# Side-chain changes in an antibody Fv against an HPt domain-containing protein

An arginine on a helix was the most distinctive residue of the site on this target, an HPt domain-containing protein from Hyphomicrobiales. The binder, an antibody Fv, met it with a salt bridge, backbone hydrogen bonds and side-chain packing. All structures and binding outcomes described here were predicted by computation, and none was measured.

Target sequence: MALPQQASMAFALPGGETSKPSRKRPIDLVHLTRETFGNRALETEILSLFSRQICTIVDRLGQANVDERVRLAKSLKGSARAVGAFRVADIAESIEQSPGNAKLVNELRPEIIDVRDYIAAITR

Starting design: VH: QVQLVQSGAEVKKPGSSVKVSCKASGYTFTRYAINWVRQAPGQGLEYLGIIRPRNGRTNYNEKFKGRVTITADKSTSTAYMELSSLRSEDTAVYYCARNHELKALAWLAFGVWGQGTMVTVSS VL: DVVMTQSPLSLPVTLGQPASISCRSSQSLVGRNGNNYFYWFQQRPGQSPRRLIYQAFFQFSGVPDRFSGSGSGTDFTLKISRVEAEDVGVYYCMQNYQSPLTFGQGTKLEIK

A model of the two together, with the target as the first chain:
Amino acid sequence: MALPQQASMAFALPGGETSKPSRKRPIDLVHLTRETFGNRALETEILSLFSRQICTIVDRLGQANVDERVRLAKSLKGSARAVGAFRVADIAESIEQSPGNAKLVNELRPEIIDVRDYIAAITR
Amino acid sequence: QVQLVQSGAEVKKPGSSVKVSCKASGYTFTRYAINWVRQAPGQGLEYLGIIRPRNGRTNYNEKFKGRVTITADKSTSTAYMELSSLRSEDTAVYYCARNHELKALAWLAFGVWGQGTMVTVSS
Amino acid sequence: DVVMTQSPLSLPVTLGQPASISCRSSQSLVGRNGNNYFYWFQQRPGQSPRRLIYQAFFQFSGVPDRFSGSGSGTDFTLKISRVEAEDVGVYYCMQNYQSPLTFGQGTKLEIK
Repeated sequence: MALPQQASMAFALPGGETSKPSRKRPIDLVHLTRETFGNRALETEILSLFSRQICTIVDRLGQANVDERVRLAKSLKGSARAVGAFRVADIAESIEQSPGNAKLVNELRPEIIDVRDYIAAITR
Repeated sequence: QVQLVQSGAEVKKPGSSVKVSCKASGYTFTRYAINWVRQAPGQGLEYLGIIRPRNGRTNYNEKFKGRVTITADKSTSTAYMELSSLRSEDTAVYYCARNHELKALAWLAFGVWGQGTMVTVSS
Repeated sequence: DVVMTQSPLSLPVTLGQPASISCRSSQSLVGRNGNNYFYWFQQRPGQSPRRLIYQAFFQFSGVPDRFSGSGSGTDFTLKISRVEAEDVGVYYCMQNYQSPLTFGQGTKLEIK
């Protein structure tokens, strides 16, 4: 069940343009649409699951030892990259690299709120 | 709206074959894989195999090697599971279940299940 | 094949009380990405199975918060914080780490 390497800029879109990962919004919807081949029902299901998943991970990170933080951070990074939540993925990568730094978990909390609010707004 | 509707119950004799159908509706049949799982009375679940209707590729549990054949008919959006050389131990409810075909989403397996088909093998 | 062993196989529980179901795999289910290829399913009486938990501890859509998963590697637990009448049924663990997919024997949860 490996996540694909989809963040790299290898493809032209229709019309010939190459797309780079965007951090302008909590979720890069161009990335998500590309990964799901435009299947809107699938996009909605993925976003719903991701919204619940990130809340679960943050709760567990608050109680995790160093080894568990690394495992949770790896998991979050992969899931976040797959759905296009690249800001979350960046913070997860930082946590993976410095699992003893509690400030990084605190940085994650407001970003999770932004992601949940954004998902709610776009899935109605 | 998304549904998998299976064929009706069957009573079979040992040594014969059974073919269970699974008709899909409410979605694009070729974008999803179909698994087959069975459940003997009072027992747990046992995996049989999977088909990808887009290209017809299958993967079978080796336990059933040579006895199970899974096929799909794109024109009717129907998957089939055929089990041959039936034994009394094959008495079970047989289920079809849908997987997302995308590798990144393989963890969303078994999202939609058919209602089950009881196959009874008795002398 | 990866063997999935559940305990207990029968679990009578008083309504409103917690329940806990264990599952052990014969080998580690942790992938290189840190994820456990481990699932919990629920089968209510007379119904097809339905998904509860993926990757050991994430709930699928529509799964109540009272269901939680824990564990990693080879030892996994499903907990129900307060059992309700609708929770009656059989619970199965499943691994998707190695072909063929294999399930635990099931745990029958009943109200006392």

Binder residues carry the prefix H: (heavy chain) or L: (light chain), and target residues have no prefix. Numbering is sequential along each chain and follows no antibody scheme.

The arginine, R52, paired with L:D65, hydrogen-bonded to the backbones of L:F60 and L:V63, and lay against L:Q59. Nearby, phenylalanines of CDR-L2 rested on the helical surface, while CDR-H3 covered the hydrophobic residues F37, L42, I46 and L49. Each step was made from, and compared with, the best variant so far, called the working design.

## Step 1: H:W107V

H:W107V, in CDR-H3, decreased predicted affinity. The tryptophan had rested against L49, and with valine the complex could not be modelled reliably. A short, branched side chain probably could not cover the leucine as the broad indole had. The tryptophan stayed.

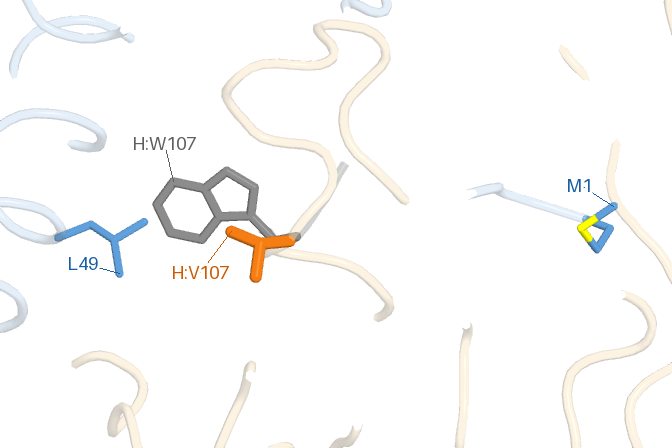
H:W107V with target M1 and L49, showing the old side chain in gray, the new one in orange and target residues in blue. Here and below, any dashes link polar atoms that lie close in one sampled model; the text goes by what most predictions agree on, which may be fewer bonds.

## Step 2: L:F58M

The CDR-L2 change L:F58M gave a poorer predicted binder and was dropped. The phenylalanine had lain across Q53, T56 and I57, on neighbouring turns of a helix, whereas the variant's placement was uncertain. Methionine is also hydrophobic, which suggested that the flat, rigid shape of the ring mattered too.

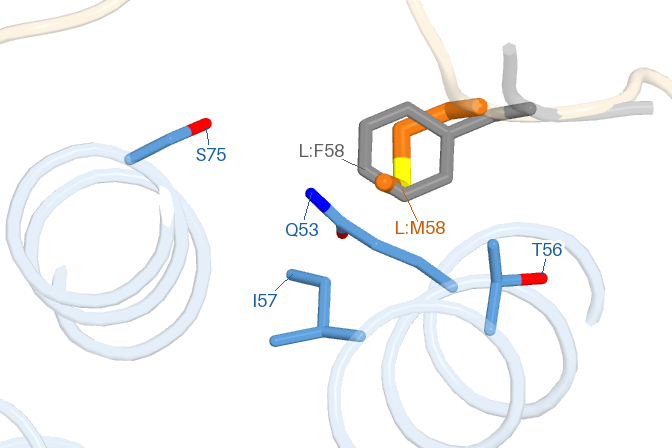
L:F58M with target Q53, T56, I57 and S75.

## Step 3: L:Y37L/L:Y54R

With L:Y37L/L:Y54R, predicted affinity decreased sharply. L:Y37 in CDR-L1 had made no lasting contact with the target, and framework residue L:Y54 had only grazed L49 and Q53. The variant yielded no dependable structure of the complex. A charge beside L49 or lost support for the binder's loops might have been responsible, but the two changes could not be separated. Neither was kept.

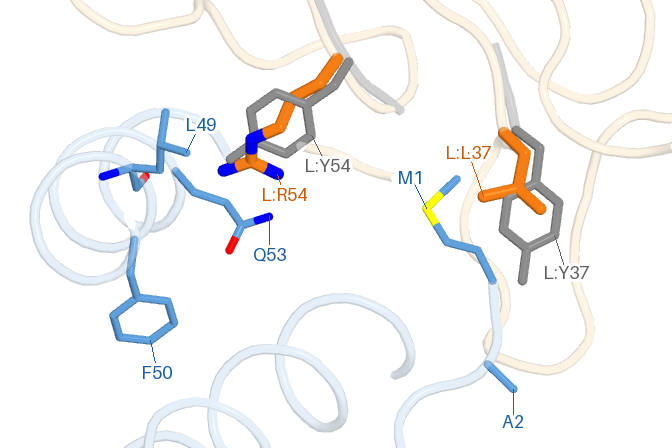
L:Y37L/L:Y54R laid onto the working design's pose, with target L49, F50 and Q53.

## Step 4: L:G34H

L:G34H, in CDR-L1, made a much poorer predicted binder, so the glycine remained. It had sat at the edge of R71, and the histidine variant had no well-defined position on the target. So faint a contact did not explain the loss. The loop may have needed either the small size of glycine or its backbone freedom.

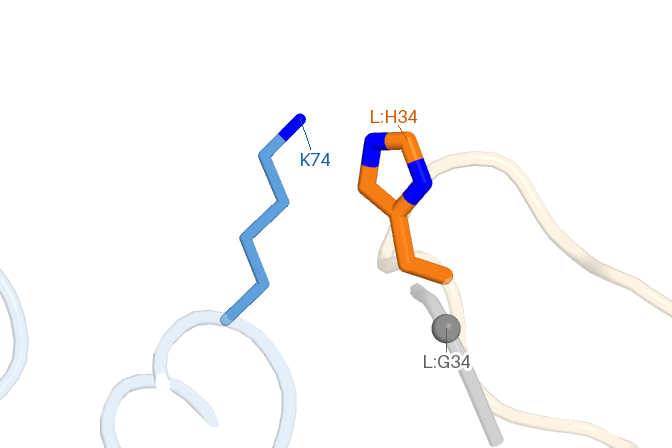
L:G34H with target K74.

## Step 5: H:L105K/L:Y37F

The pair H:L105K/L:Y37F brought a large decrease in predicted affinity and was set aside. H:L105 in CDR-H3 had nestled against L42 and I46, while L:Y37 had no steady partner on the target. The new contacts could not be assigned. Burying a lysine among hydrocarbon side chains is costly and was a plausible cause, although removal of the tyrosine hydroxyl could also have contributed.

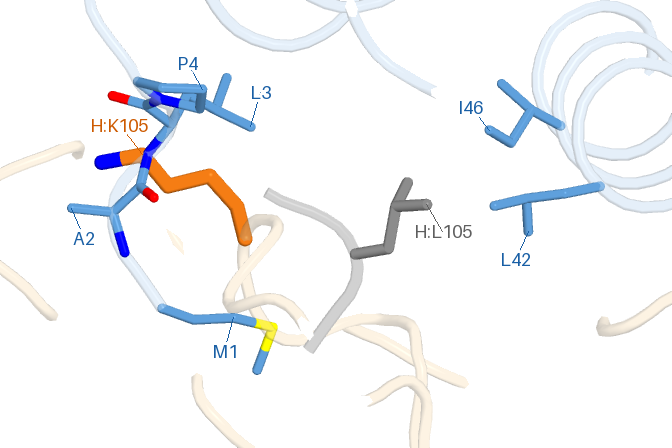
H:L105K laid onto the working design's pose, with target L42, I46 and the segment from M1 to P4.

## Step 6: L:F57L

With L:F57L in CDR-L2, predicted affinity increased greatly, and this variant became the working design. The phenylalanine had pressed against R60 and L72, whereas the leucine only brushed these residues and T56.

The Fv shifted on the target. L:V30 came to lie against R71, L:S72 formed a hydrogen bond to the same arginine, and L:Y54 formed one to Q53, while H:L108 lost its packing against L49. The ring may have propped the Fv in a less favorable position, so that a smaller side chain allowed a better fit elsewhere.

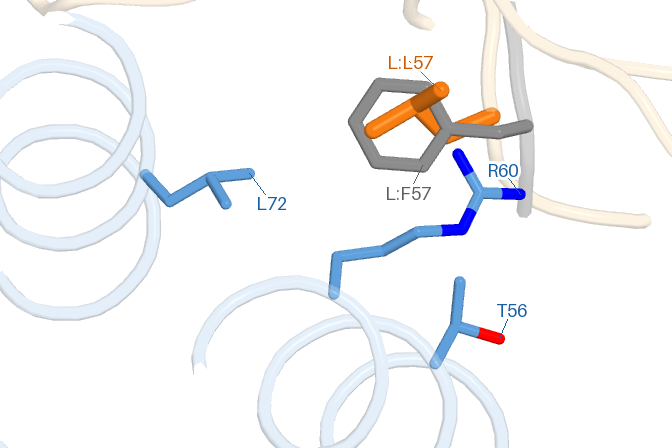
L:F57L with target T56, R60 and L72.

## Step 7: L:G34D/L:Q98Y

The L:G34D/L:Q98Y variant was a poorer predicted binder and was not carried forward. Where the glycine had lightly touched R71, K74 and S75, the aspartate leaned on R71 and formed a salt bridge with K74. Position L:98, in CDR-L3, remained in marginal contact with the target's N-terminal segment.

Elsewhere, H:Y32 gained a hydrogen bond to N39 and L:L57 settled against R60. However, R71 lost its contacts with L:V30 and L:S72, and a backbone hydrogen bond between L:N33 and S75 disappeared. The new interactions apparently did not repay these losses, though neither change could be blamed alone.

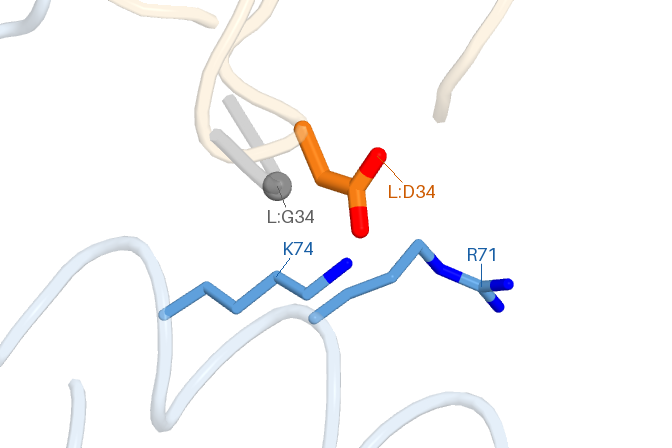
L:G34D with target R71 and K74.

## Step 8: L:N96V

After L:N96V in CDR-L3, predicted affinity decreased, and the asparagine was retained. It had skimmed target L3, and the valine touched Q5 and Q6 just as lightly.

The Fv moved, gaining hydrogen bonds from H:R31 to the F37 backbone and from H:Y32 to N39, along with packing of L:F60 against L49. It gave up the contacts of L:V30 with R71, L:N33 with S75 and L:Y54 with Q53. As in step 7, a loosened hold of CDR-L1 on R71 and S75 accompanied the decrease and may have contributed to it.

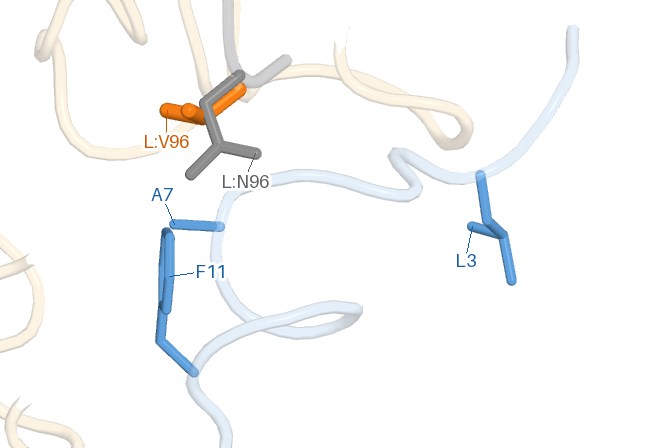
L:N96V with target L3, A7 and F11.

## Step 9: L:V30L

The CDR-L1 change L:V30L gave a better predicted binder and joined L:F57L in the working design. Both valine and leucine lay against R71, so the contacts alone did not explain the gain. An arginine offers nonpolar surface along its stem, and the longer leucine may have covered this more fully.

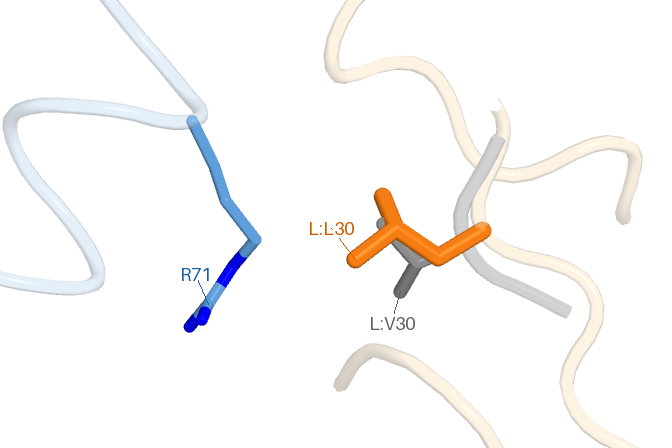
L:V30L with target R71.

## Step 10: L:N33L

L:N33L, in the same loop, decreased predicted affinity steeply and was discarded. The backbone of L:N33 had been hydrogen-bonded to that of S75, and the variant could not be placed with confidence. Leucine has the same backbone groups, so the effect was probably indirect. Asparagine often stabilizes turns, and here it may have shaped the loop for that bond.

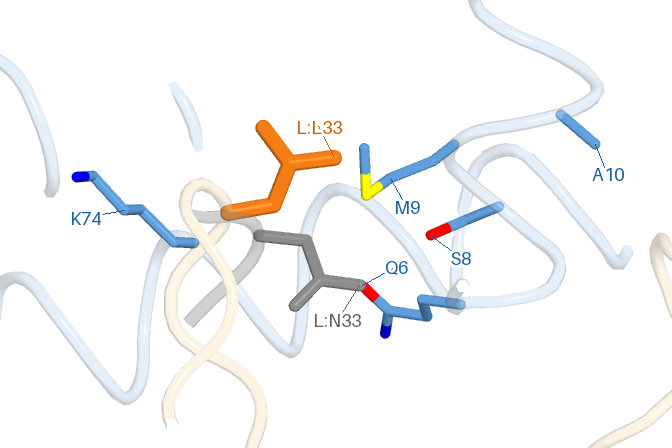
L:N33L with target Q6, S8, M9, A10 and K74.

## Step 11: H:L108H/L:F60Y

H:L108H/L:F60Y produced a far poorer predicted binder, leaving the working design unchanged. H:L108 in CDR-H3 had been in light contact with L42, E45 and L49, and L:F60 in CDR-L2 had bonded to R52 through its backbone. No trustworthy arrangement emerged for the variant. Both changes added polar groups, which may have lacked partners in the interface, but their separate effects were unknown.

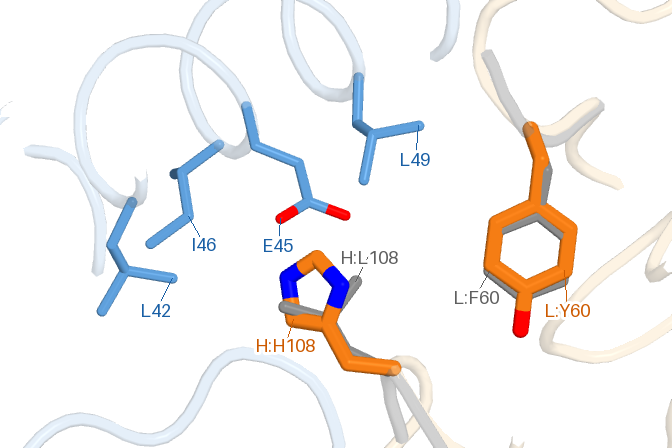
H:L108H/L:F60Y laid onto the working design's pose, with target L42, E45, I46 and L49.

## Step 12: H:K103E/L:Y97H

With H:K103E/L:Y97H, predicted affinity decreased, and neither change was adopted. The CDR-H3 lysine had lain along Q5, whereas the glutamate merely grazed A2 and P4. In CDR-L3, the tyrosine's faint contact with A7 was lost, and the Fv as a whole shifted. Reduced contact with the target's N-terminal segment was a possible cause, to which either change could have contributed.

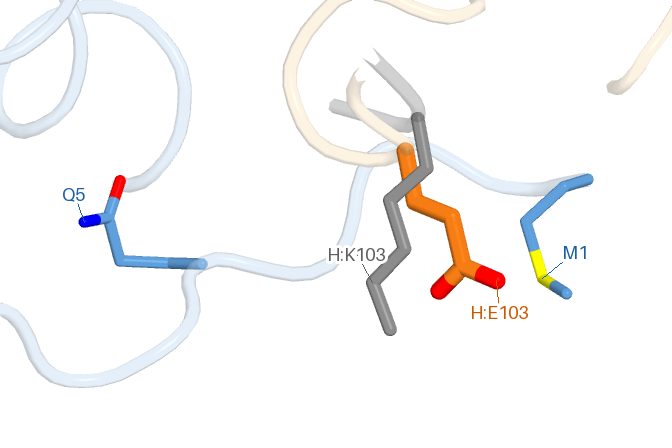
H:K103E with target M1 and Q5.

## Step 13: L:F58N

The L:F58N variant was a much poorer predicted binder and was dropped. Without the ring over Q53, T56 and I57, the binding geometry was again unresolved. Methionine had caused a milder decrease, albeit in an earlier design. Together the results suggested that this patch preferred a broad nonpolar face, and that a small polar amide suited it least.

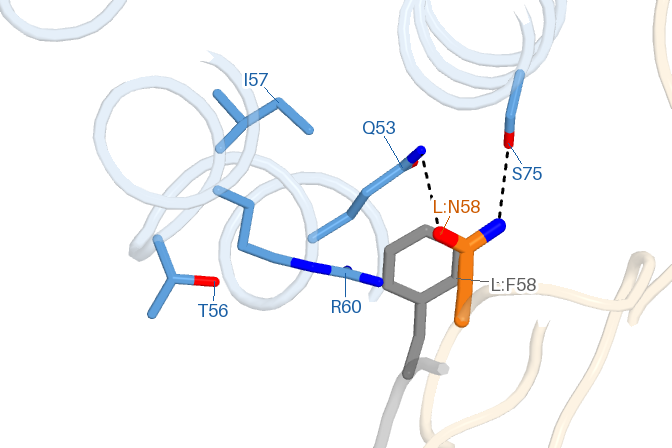
L:F58N with target Q53, T56, I57, R60 and S75.

## Step 14: H:R31N/H:L105F

H:R31N/H:L105F increased predicted affinity, and both changes entered the working design. H:R31 in CDR-H1 had brushed F37 and N39, and the asparagine made no consistent contact. H:L105 had by now been packing only against L42, whereas the phenylalanine reached L32, I46, A82 and V83.

As the Fv shifted, H:L102 gained packing against T36 and L42, and H:Y32 hydrogen-bonded to N39. Better filling of a hydrophobic recess was the likeliest explanation and agreed with the lysine result in step 5, although position H:105 was never changed alone.

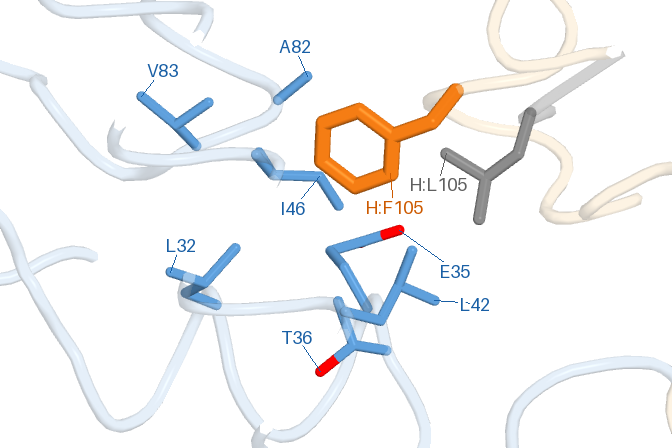
H:L105F with target L32, L42, I46, A82 and V83.

## The resulting design

The best design overall carried H:R31N/H:L105F/L:V30L/L:F57L. It was a far better predicted binder than the starting design, and its interface was modelled with confidence.

Final design: VH: QVQLVQSGAEVKKPGSSVKVSCKASGYTFTNYAINWVRQAPGQGLEYLGIIRPRNGRTNYNEKFKGRVTITADKSTSTAYMELSSLRSEDTAVYYCARNHELKAFAWLAFGVWGQGTMVTVSS VL: DVVMTQSPLSLPVTLGQPASISCRSSQSLLGRNGNNYFYWFQQRPGQSPRRLIYQALFQFSGVPDRFSGSGSGTDFTLKISRVEAEDVGVYYCMQNYQSPLTFGQGTKLEIK

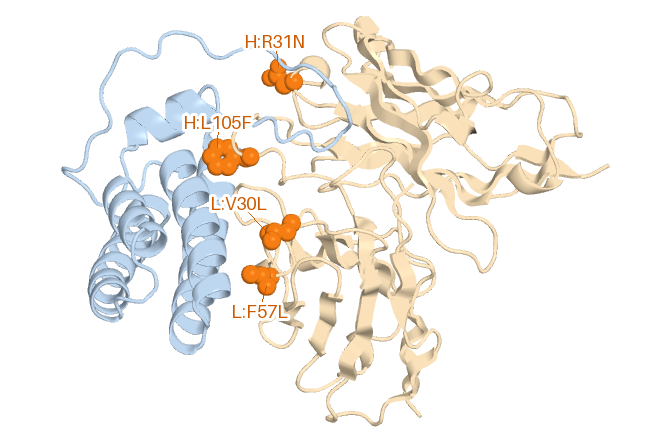
The whole final complex, with the target in pale blue, the binder in pale orange and the side chains that differ from the start as orange spheres.

## What the predictions favored

Over the target's hydrophobic face, the predictions favored large nonpolar side chains in CDR-H3: tryptophan at H:107 against L49 and, on the evidence of paired changes, phenylalanine at H:105 among L32, I46, A82 and V83. In CDR-L2 they favored an aromatic ring at L:58 over Q53, T56 and I57, but the smaller leucine beside it at L:57. Along R71 and S75 they preferred leucine at L:30, asparagine at L:33 and glycine at L:34. The salt bridges from L:D65 to R52 and from L:R51 to E45 appeared in both the starting and final designs, though neither was tested.

The predictions disfavored replacing the rings at H:107 and L:58 with smaller or nonaromatic side chains, adding a side chain at L:34, and exchanging the asparagines at L:33 and L:96 for aliphatic residues. Less certainly, they disfavored new charged or polar groups near L42, I46 and L49. Added local contact, even a salt bridge, was not enough to raise predicted affinity when CDR-L1 lost its existing hold on R71 and S75.